Fitting a helical minibinder to a VbhA domain protein

A surface that mixes hydrophobic side chains with many carboxylates poses a chemical problem: a binder must cover the former without leaving the latter stripped of water and partners. Such a site, formed mostly by helices, was presented by an antitoxin VbhA domain-containing protein from Planctomycetia.

Target sequence: MATATTASALNRMLDPPSRSLSVEAARVIVALEIDAALQDRIEELADRCNEGMLTPEERAEYDGYVEGAEILSLLKLKARRLLGGRDVA

Starting 90-residue binder: SSEKSGYELNEEAFEEILELFPEAFDAYLEKVARANKEEFEEEAERFESLMEHIYEALMKLVGDNPELQEKTRRFMEKLERRLEEIVRRR

Here is the predicted structure of the unmutated complex.
Amino acid sequence: MATATTASALNRMLDPPSRSLSVEAARVIVALEIDAALQDRIEELADRCNEGMLTPEERAEYDGYVEGAEILSLLKLKARRLLGGRDVA
Amino acid sequence: SSEKSGYELNEEAFEEILELFPEAFDAYLEKVARANKEEFEEEAERFESLMEHIYEALMKLVGDNPELQEKTRRFMEKLERRLEEIVRRR
Repeated sequence: MATATTASALNRMLDPPSRSLSVEAARVIVALEIDAALQDRIEELADRCNEGMLTPEERAEYDGYVEGAEILSLLKLKARRLLGGRDVA
Repeated sequence: SSEKSGYELNEEAFEEILELFPEAFDAYLEKVARANKEEFEEEAERFESLMEHIYEALMKLVGDNPELQEKTRRFMEKLERRLEEIVRRR
């Protein structure tokens, strides 16, 4: 499949040993939340998706927000492992 | 817990976060750069929406801290300039 570049980028962001991610940076990452207005927009696009009403532009917009959410979620997972700790082996 | 103010946000840690995101976005920018003409508009739009998502999360986190707001804005401008360079090449 043609998504190997995307997976490679996520691997680099999500591998703290490849960057010197500090404990303080991990706390910042865990605290990230999105704004309510963006949450409302995402919900609006999701509703249109369920009804089959996304235009190509709205599809691309929605896909970008989904990828942003995936990046933040995976970064939070790695940060929580650094902070919570069986990951030191 | 209940400590969610921008006062608690460590500037050095925030800088570290801003350095992480550009590297991850290099791969997405390469995807836009390699898109054929039919795919280009959609890939550019996906990148801009990805950036908006991350930008809004960062701006919510920094709250009213003007120095960190400015750093976040500069981060966004840097990535937009890179997208503009790609657009210029087509």

All structures and binding outcomes here were computed, and none was measured. Each mutant was made from the best design so far, called the parent, and compared with it. Swapped residues always belong to the binder, and their contact partners to the target.

1. The first mutant changed alanine 13 to phenylalanine in helix 1 and serine 49 to phenylalanine in helix 2. Ala13 had rested against target Glu24 and Ala25, and Ser49 against Glu61, Gly64 and Tyr65. According to the structural model, the pair greatly decreased binding. No reliable complex emerged, perhaps because one or both positions lacked room for a ring.

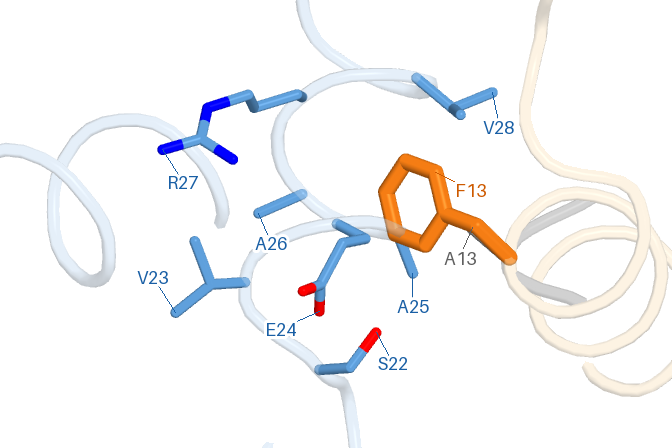
Alanine 13 to phenylalanine, overlaid on the parent's pose near target Glu24 and Ala25, with the old side chain gray, the new one orange and target residues blue. Each close-up shows one of several predicted models, with close polar atoms joined by dashes; the text follows the consensus of the predictions, so the two can differ.

2. Two helix 1 swaps, glutamate 23 to glutamine and lysine 31 to valine, replaced residues that grazed target Arg19 and Thr6, respectively. With both in place, affinity was predicted to fall sharply. The binder could not be placed with confidence, a result those slight contacts did not explain.

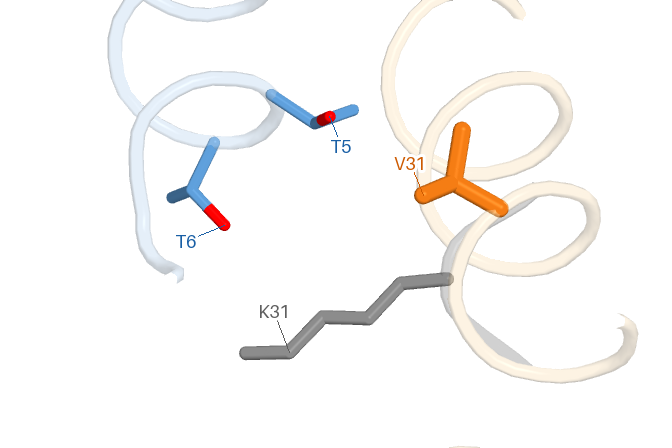
Lysine 31 to valine, overlaid on the parent's pose near target Thr5 and Thr6.

3. Glutamate 42 to proline was paired with serine 49 to arginine. In helix 2, Glu42 had brushed target Ala60, while Ser49 lay against Glu61, Gly64 and Tyr65. The computed effect on binding was unfavorable. The binding mode became uncertain; proline may have disturbed the helix, or arginine crowded the interface.

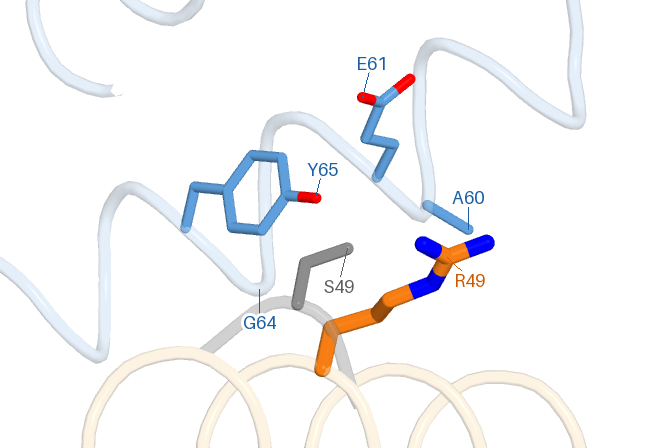
Serine 49 to arginine, with target Glu61, Gly64 and Tyr65.

4. Arginine 46 to tyrosine and alanine 57 to histidine were examined in helix 2. Arg46 had touched target Asp63 and formed a salt bridge with Glu67, while Ala57 just reached Leu32, Glu33 and Leu72. Modelled binding was greatly diminished. With no dependable pose, either the lost charge or the added bulk could have been responsible.

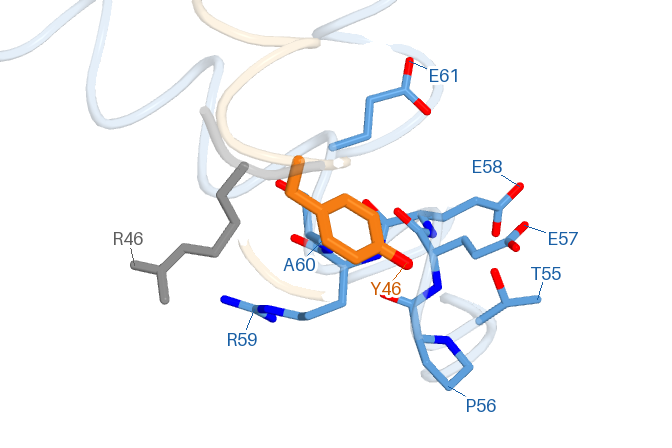
Arginine 46 to tyrosine, overlaid on the parent's pose near target Glu57, Ala60 and Glu61.

5. Leucine 50 to proline accompanied alanine 57 to isoleucine. Leu50, in helix 2, had covered target Gly64, Glu67 and Ile71, and Ala57 had skimmed Leu32, Glu33 and Leu72. In the model, binding decreased steeply. No convincing complex formed, plausibly because proline, lacking an amide hydrogen, disrupted the helix, although the isoleucine may have contributed.

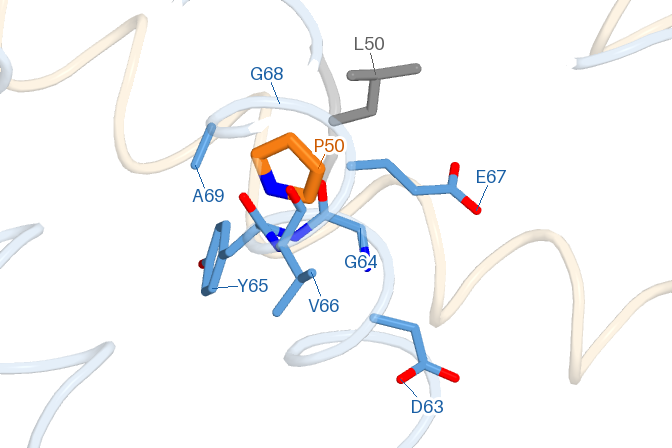
Leucine 50 to proline, overlaid on the parent's pose near target Gly64 and Glu67.

6. This mutant changed arginine 46 to asparagine and leucine 58 to valine in helix 2. Arg46 had engaged target Asp63 and Glu67, whereas Leu58 scarcely met Leu32. A binder carrying both was expected to lose much affinity. Its placement was unresolved. As in mutant 4, removing a positive charge beside acidic residues offered a possible, but not isolated, cause.

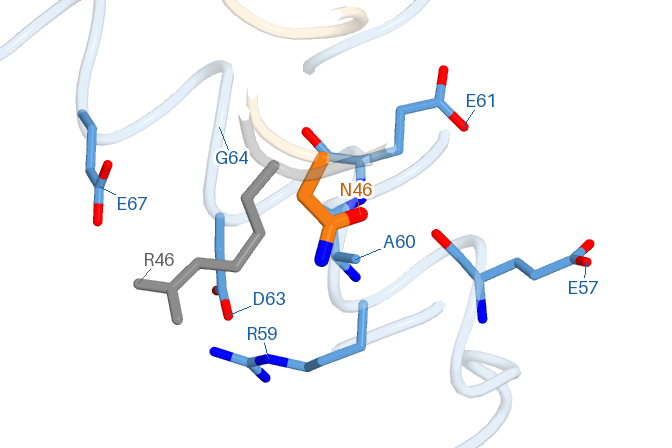
Arginine 46 to asparagine, overlaid on the parent's pose near target Asp63 and Glu67.

7. Leucine 20 to glutamine and phenylalanine 25 to glutamine altered helix 1 residues in light contact with target Leu21 and Ile71, respectively. The predicted effect on binding was strongly unfavorable. No trustworthy pose was found. Since the old contacts were slight, the polar replacements may instead have loosened the binder's own hydrophobic packing.

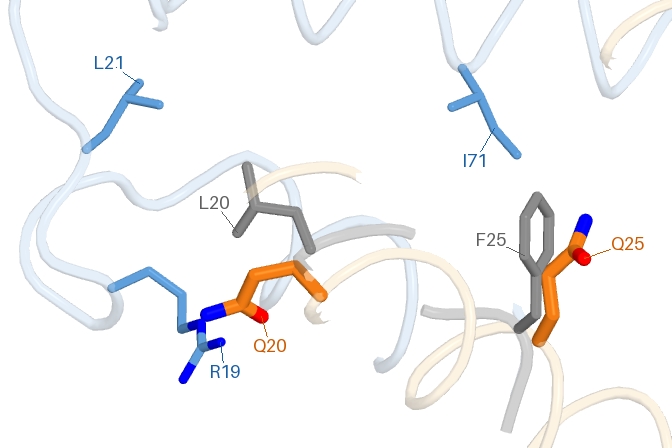
Leucine 20 to glutamine and phenylalanine 25 to glutamine, overlaid on the parent's pose near target Arg19, Leu21 and Ile71.

8. Next came alanine 27 to histidine in helix 1 and histidine 53 to phenylalanine in helix 2. Ala27 had touched target Ala9; His53 had lain among Leu38, Tyr65, Gly68 and Ala69, hydrogen bonding to the Tyr65 backbone. Predicted binding was greatly enhanced, and this mutant became the parent. His27 still touched Ala9. Phe53 gave up the hydrogen bond but added target Ile34, Ile42 and Leu72. Filling this hydrophobic pocket probably outweighed the lost bond and the loss of binder Arg46's salt bridge, though neither swap was tested alone.

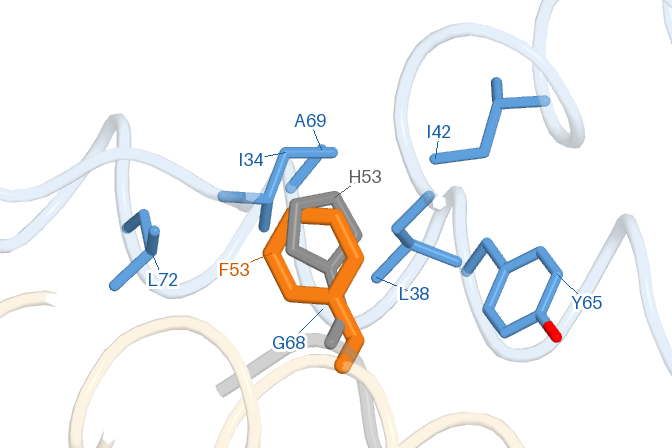
Histidine 53 to phenylalanine, with target Ile34, Leu38, Ile42, Tyr65 and Leu72.

9. Glutamate 42 to arginine was combined with serine 49 to alanine. Glu42 had grazed target Pro56 and Ala60, and Ser49 had met Glu61, Gly64 and Tyr65. According to the model, binding was essentially unaffected, so the parent stayed. Arg42 remained peripheral and Ala49 kept serine's partners, suggesting that the hydroxyl was dispensable. Elsewhere, binder Arg46 regained its salt bridge and His27 left target Ala9.

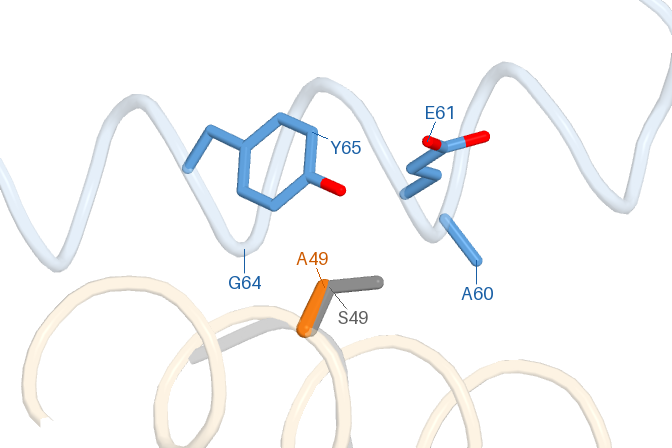
Serine 49 to alanine, with target Glu61, Gly64 and Tyr65.

10. Leucine 9 to methionine, in a loop, accompanied glutamate 16 to aspartate in helix 1. Leu9 had touched target Val28; Glu16 had rested on Ala25 and hydrogen bonded to the side chain and backbone of Ser22. With these swaps, affinity was predicted to fall. Met9 kept its contact, but Asp16 lost the hydrogen bonds, probably because it was one methylene too short. Binder His27 again left target Ala9.

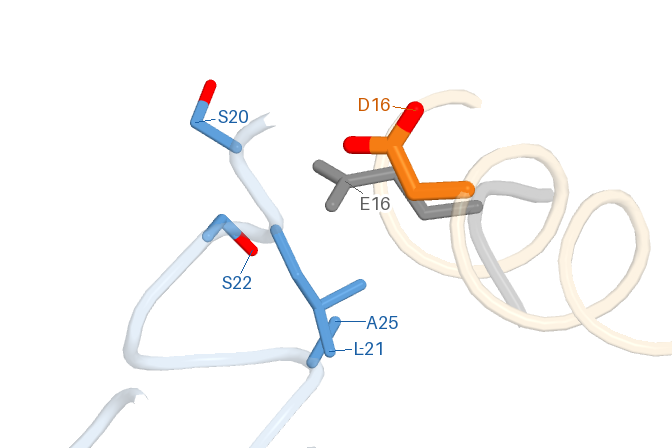
Glutamate 16 to aspartate, with target Leu21, Ser22 and Ala25.

11. This mutant changed glutamate 16 to glutamine and glutamate 23 to isoleucine. Glu16 had engaged target Ser22 and Ala25, while Glu23 only brushed Arg12 and Met13. The computed effect on binding was favorable, and both swaps were carried forward. Gln16 preserved the hydrogen bonds, and Ile23 settled against target Met13, Leu14 and Pro17. Binder Leu20 also gained target Pro17, and binder His27 and Tyr28 reached target Leu10. The broader nonpolar contact was the likely benefit of the pair.

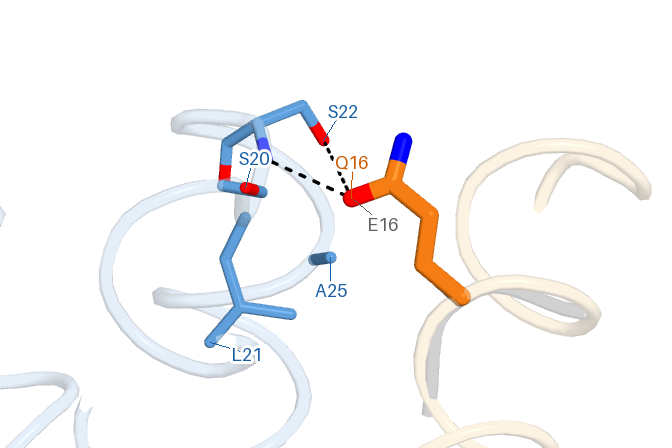
Glutamate 16 to glutamine, with target Ser20, Ser22 and Ala25.

12. Leucine 9 to methionine and serine 49 to alanine were examined together. Leu9 had touched target Val28, and Ser49 had met Glu61, Gly64 and Tyr65. Modelled binding was about the same, and the parent was retained. All these contacts survived. Methionine's apparent harmlessness pointed to aspartate as the liability in mutant 10.

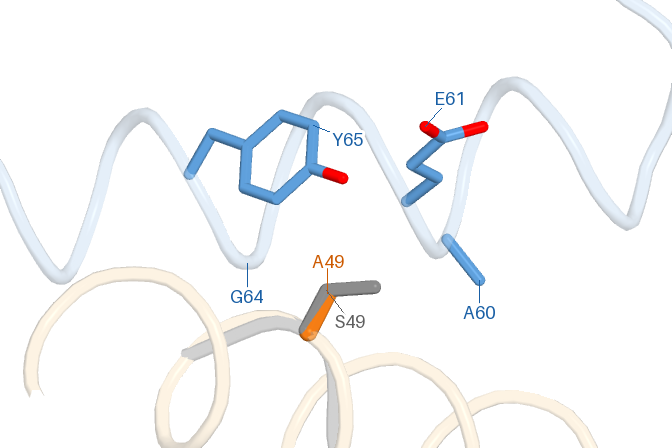
Serine 49 to alanine, beside target Ala60, Glu61, Gly64 and Tyr65.

13. Glutamate 52 to alanine and phenylalanine 53 to glutamine altered neighbors in helix 2. Glu52 had leaned on and hydrogen bonded to target Tyr65, and Phe53 had filled the hydrophobic pocket. The model indicated decreased binding. Ala52 made no lasting contact. Gln53 bonded to the Tyr65 backbone, as histidine had, but lost Ile34, Ile42, Ala69 and Leu72, suggesting that this bond was a poor substitute for nonpolar packing.

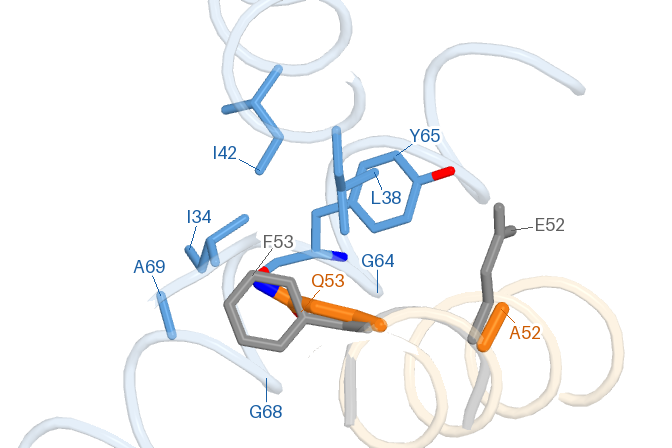
Phenylalanine 53 to glutamine and glutamate 52 to alanine, with target Ile34, Leu38, Ile42 and Tyr65.

14. Serine 49 to asparagine was paired with leucine 50 to arginine. Ser49 had faced target Glu61, Gly64 and Tyr65, and Leu50 had covered Gly64, Glu67 and Ile71. With both swaps, affinity was expected to drop steeply. Asn49 kept serine's partners, while Arg50 formed a salt bridge with Glu67 but left Ile71. Binder Arg46 also lost contact with target Glu67. The ion pair apparently could not offset lost hydrophobic packing, crowding at position 49, or both.

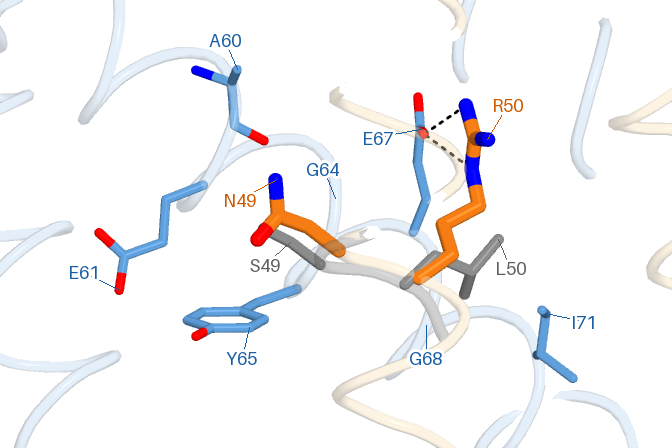
Serine 49 to asparagine and leucine 50 to arginine, with target Gly64, Glu67 and Ile71.

15. Isoleucine 23 to leucine accompanied serine 49 to valine. Ile23 had covered target Met13, Leu14 and Pro17, and Ser49 had met Glu61, Gly64 and Tyr65. The predicted effect on binding was unfavorable. Leu23 lost Met13. Val49 kept its partners, but binder Leu50 parted from target Gly64, and binder Glu52 from target Tyr65, as though the branched valine had wedged the helices apart. Either swap could have mattered.

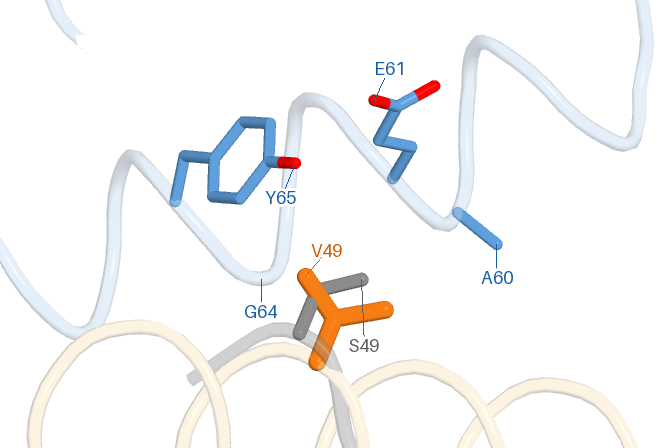
Serine 49 to valine, with target Glu61, Gly64 and Tyr65.

16. Proline 22 to lysine in helix 1 was examined with glutamate 56 to serine in helix 2. Pro22 had made no lasting target contact; Glu56 had touched Leu38 while lying near the like charge of Asp35. Computed binding was enhanced, and this mutant became the parent. Ser56 met Ile34 and hydrogen bonded to the side chain and backbone of Asp35, while Lys22 stayed off the target. Relief of repulsion was a plausible cause, although removing proline may also have steadied helix 1.

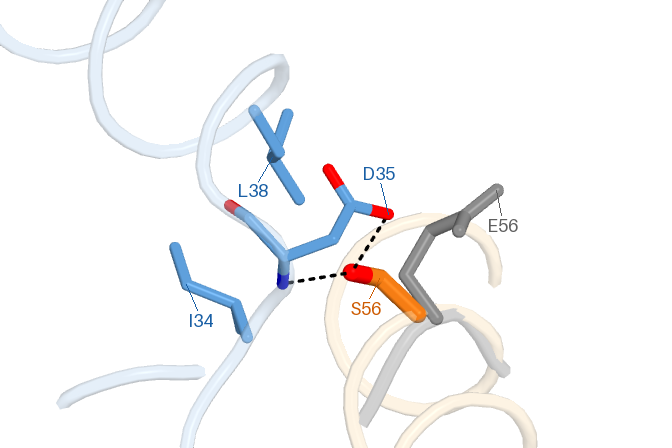
Glutamate 56 to serine, with target Ile34, Asp35 and Leu38.

17. This mutant changed leucine 9 to glutamate and glutamate 42 to threonine. Leu9 had touched target Val28, and Glu42 had lain near acidic Asp63. According to the model, binding was little changed, and the parent stood. Glu9 left the target, Thr42 grazed Ala60, and binder Asn10 lost a hydrogen bond to target Glu24. Either these contacts mattered little or reduced repulsion balanced their loss.

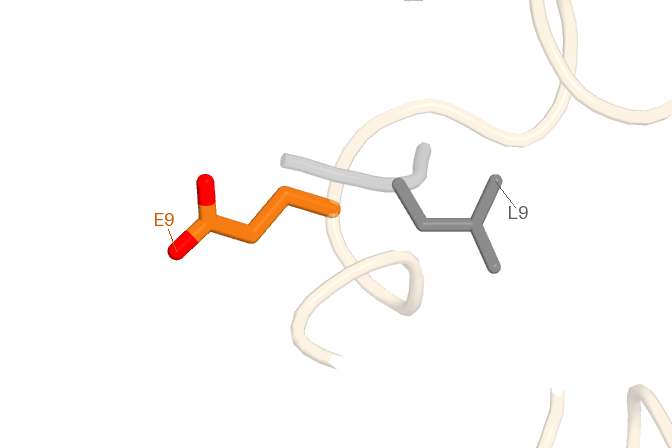
Leucine 9 to glutamate, with the parent overlaid on the mutant's pose and no target residue near enough to draw.

18. Tyrosine 7 to glutamate, in a loop, accompanied glutamine 16 to glutamate. Tyr7 had brushed target Glu24; Gln16 had hydrogen bonded to Ser22 and the Ser20 backbone and touched Leu21 and Ala25. With both swaps, affinity was predicted to hold steady, so neither was kept. Glu7 made no lasting contact, and Glu16 lost Ser20 and Leu21 but kept the Ser22 bonds. Reach thus seemed more important than charge at position 16.

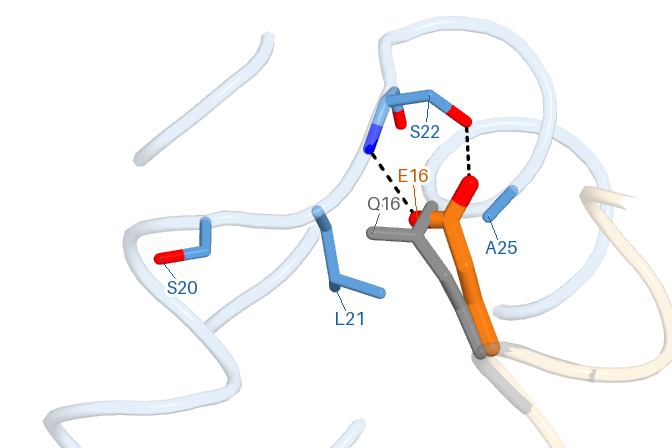
Glutamine 16 to glutamate, with target Ser20, Leu21, Ser22 and Ala25.

The best design was mutant 16, which formed a confidently modelled interface and was predicted to bind far better than the start. Its new residues were Gln16, Lys22, Ile23, His27, Phe53 and Ser56.

Final sequence: SSEKSGYELNEEAFEQILELFKIAFDHYLEKVARANKEEFEEEAERFESLMEFIYSALMKLVGDNPELQEKTRRFMEKLERRLEEIVRRR

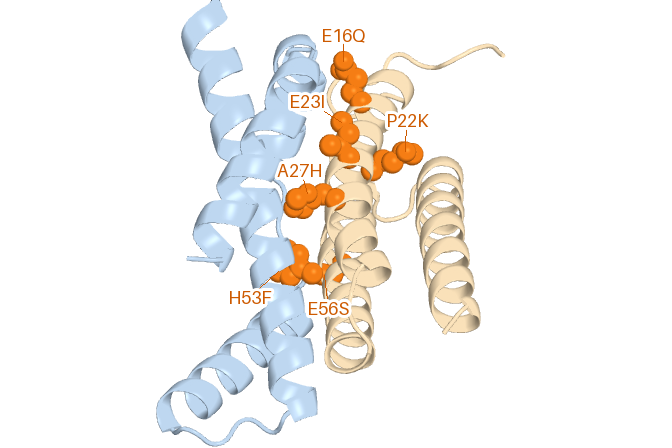
The final complex, with the target pale blue, the binder pale orange and side chains that differ from the start as orange spheres.

On binder helix 2, the predictions favored phenylalanine at 53 for the target pocket lined by Ile34, Leu38, Ile42 and Leu72, leucine at 50 against target Ile71, and a small hydrogen-bonding residue at 56 beside target Asp35. Position 49, facing target Gly64, suited serine or alanine. The best design also kept Arg46 beside target Asp63 and Glu67, and Glu52 against target Tyr65. On helix 1, the predictions favored glutamine or glutamate at 16 to reach target Ser22, and isoleucine at 23 against target Met13, Leu14 and Pro17, extending the binder's hydrophobic face of Ile17, Leu20 and Phe21.

Because the swaps came in pairs, individual liabilities remained inferences. The predictions disfavored mutants with proline in helix 2, larger side chains at 49 or 57, a shorter one at 16, no positive charge at 46, or polar residues at 20, 25, 50 or 53.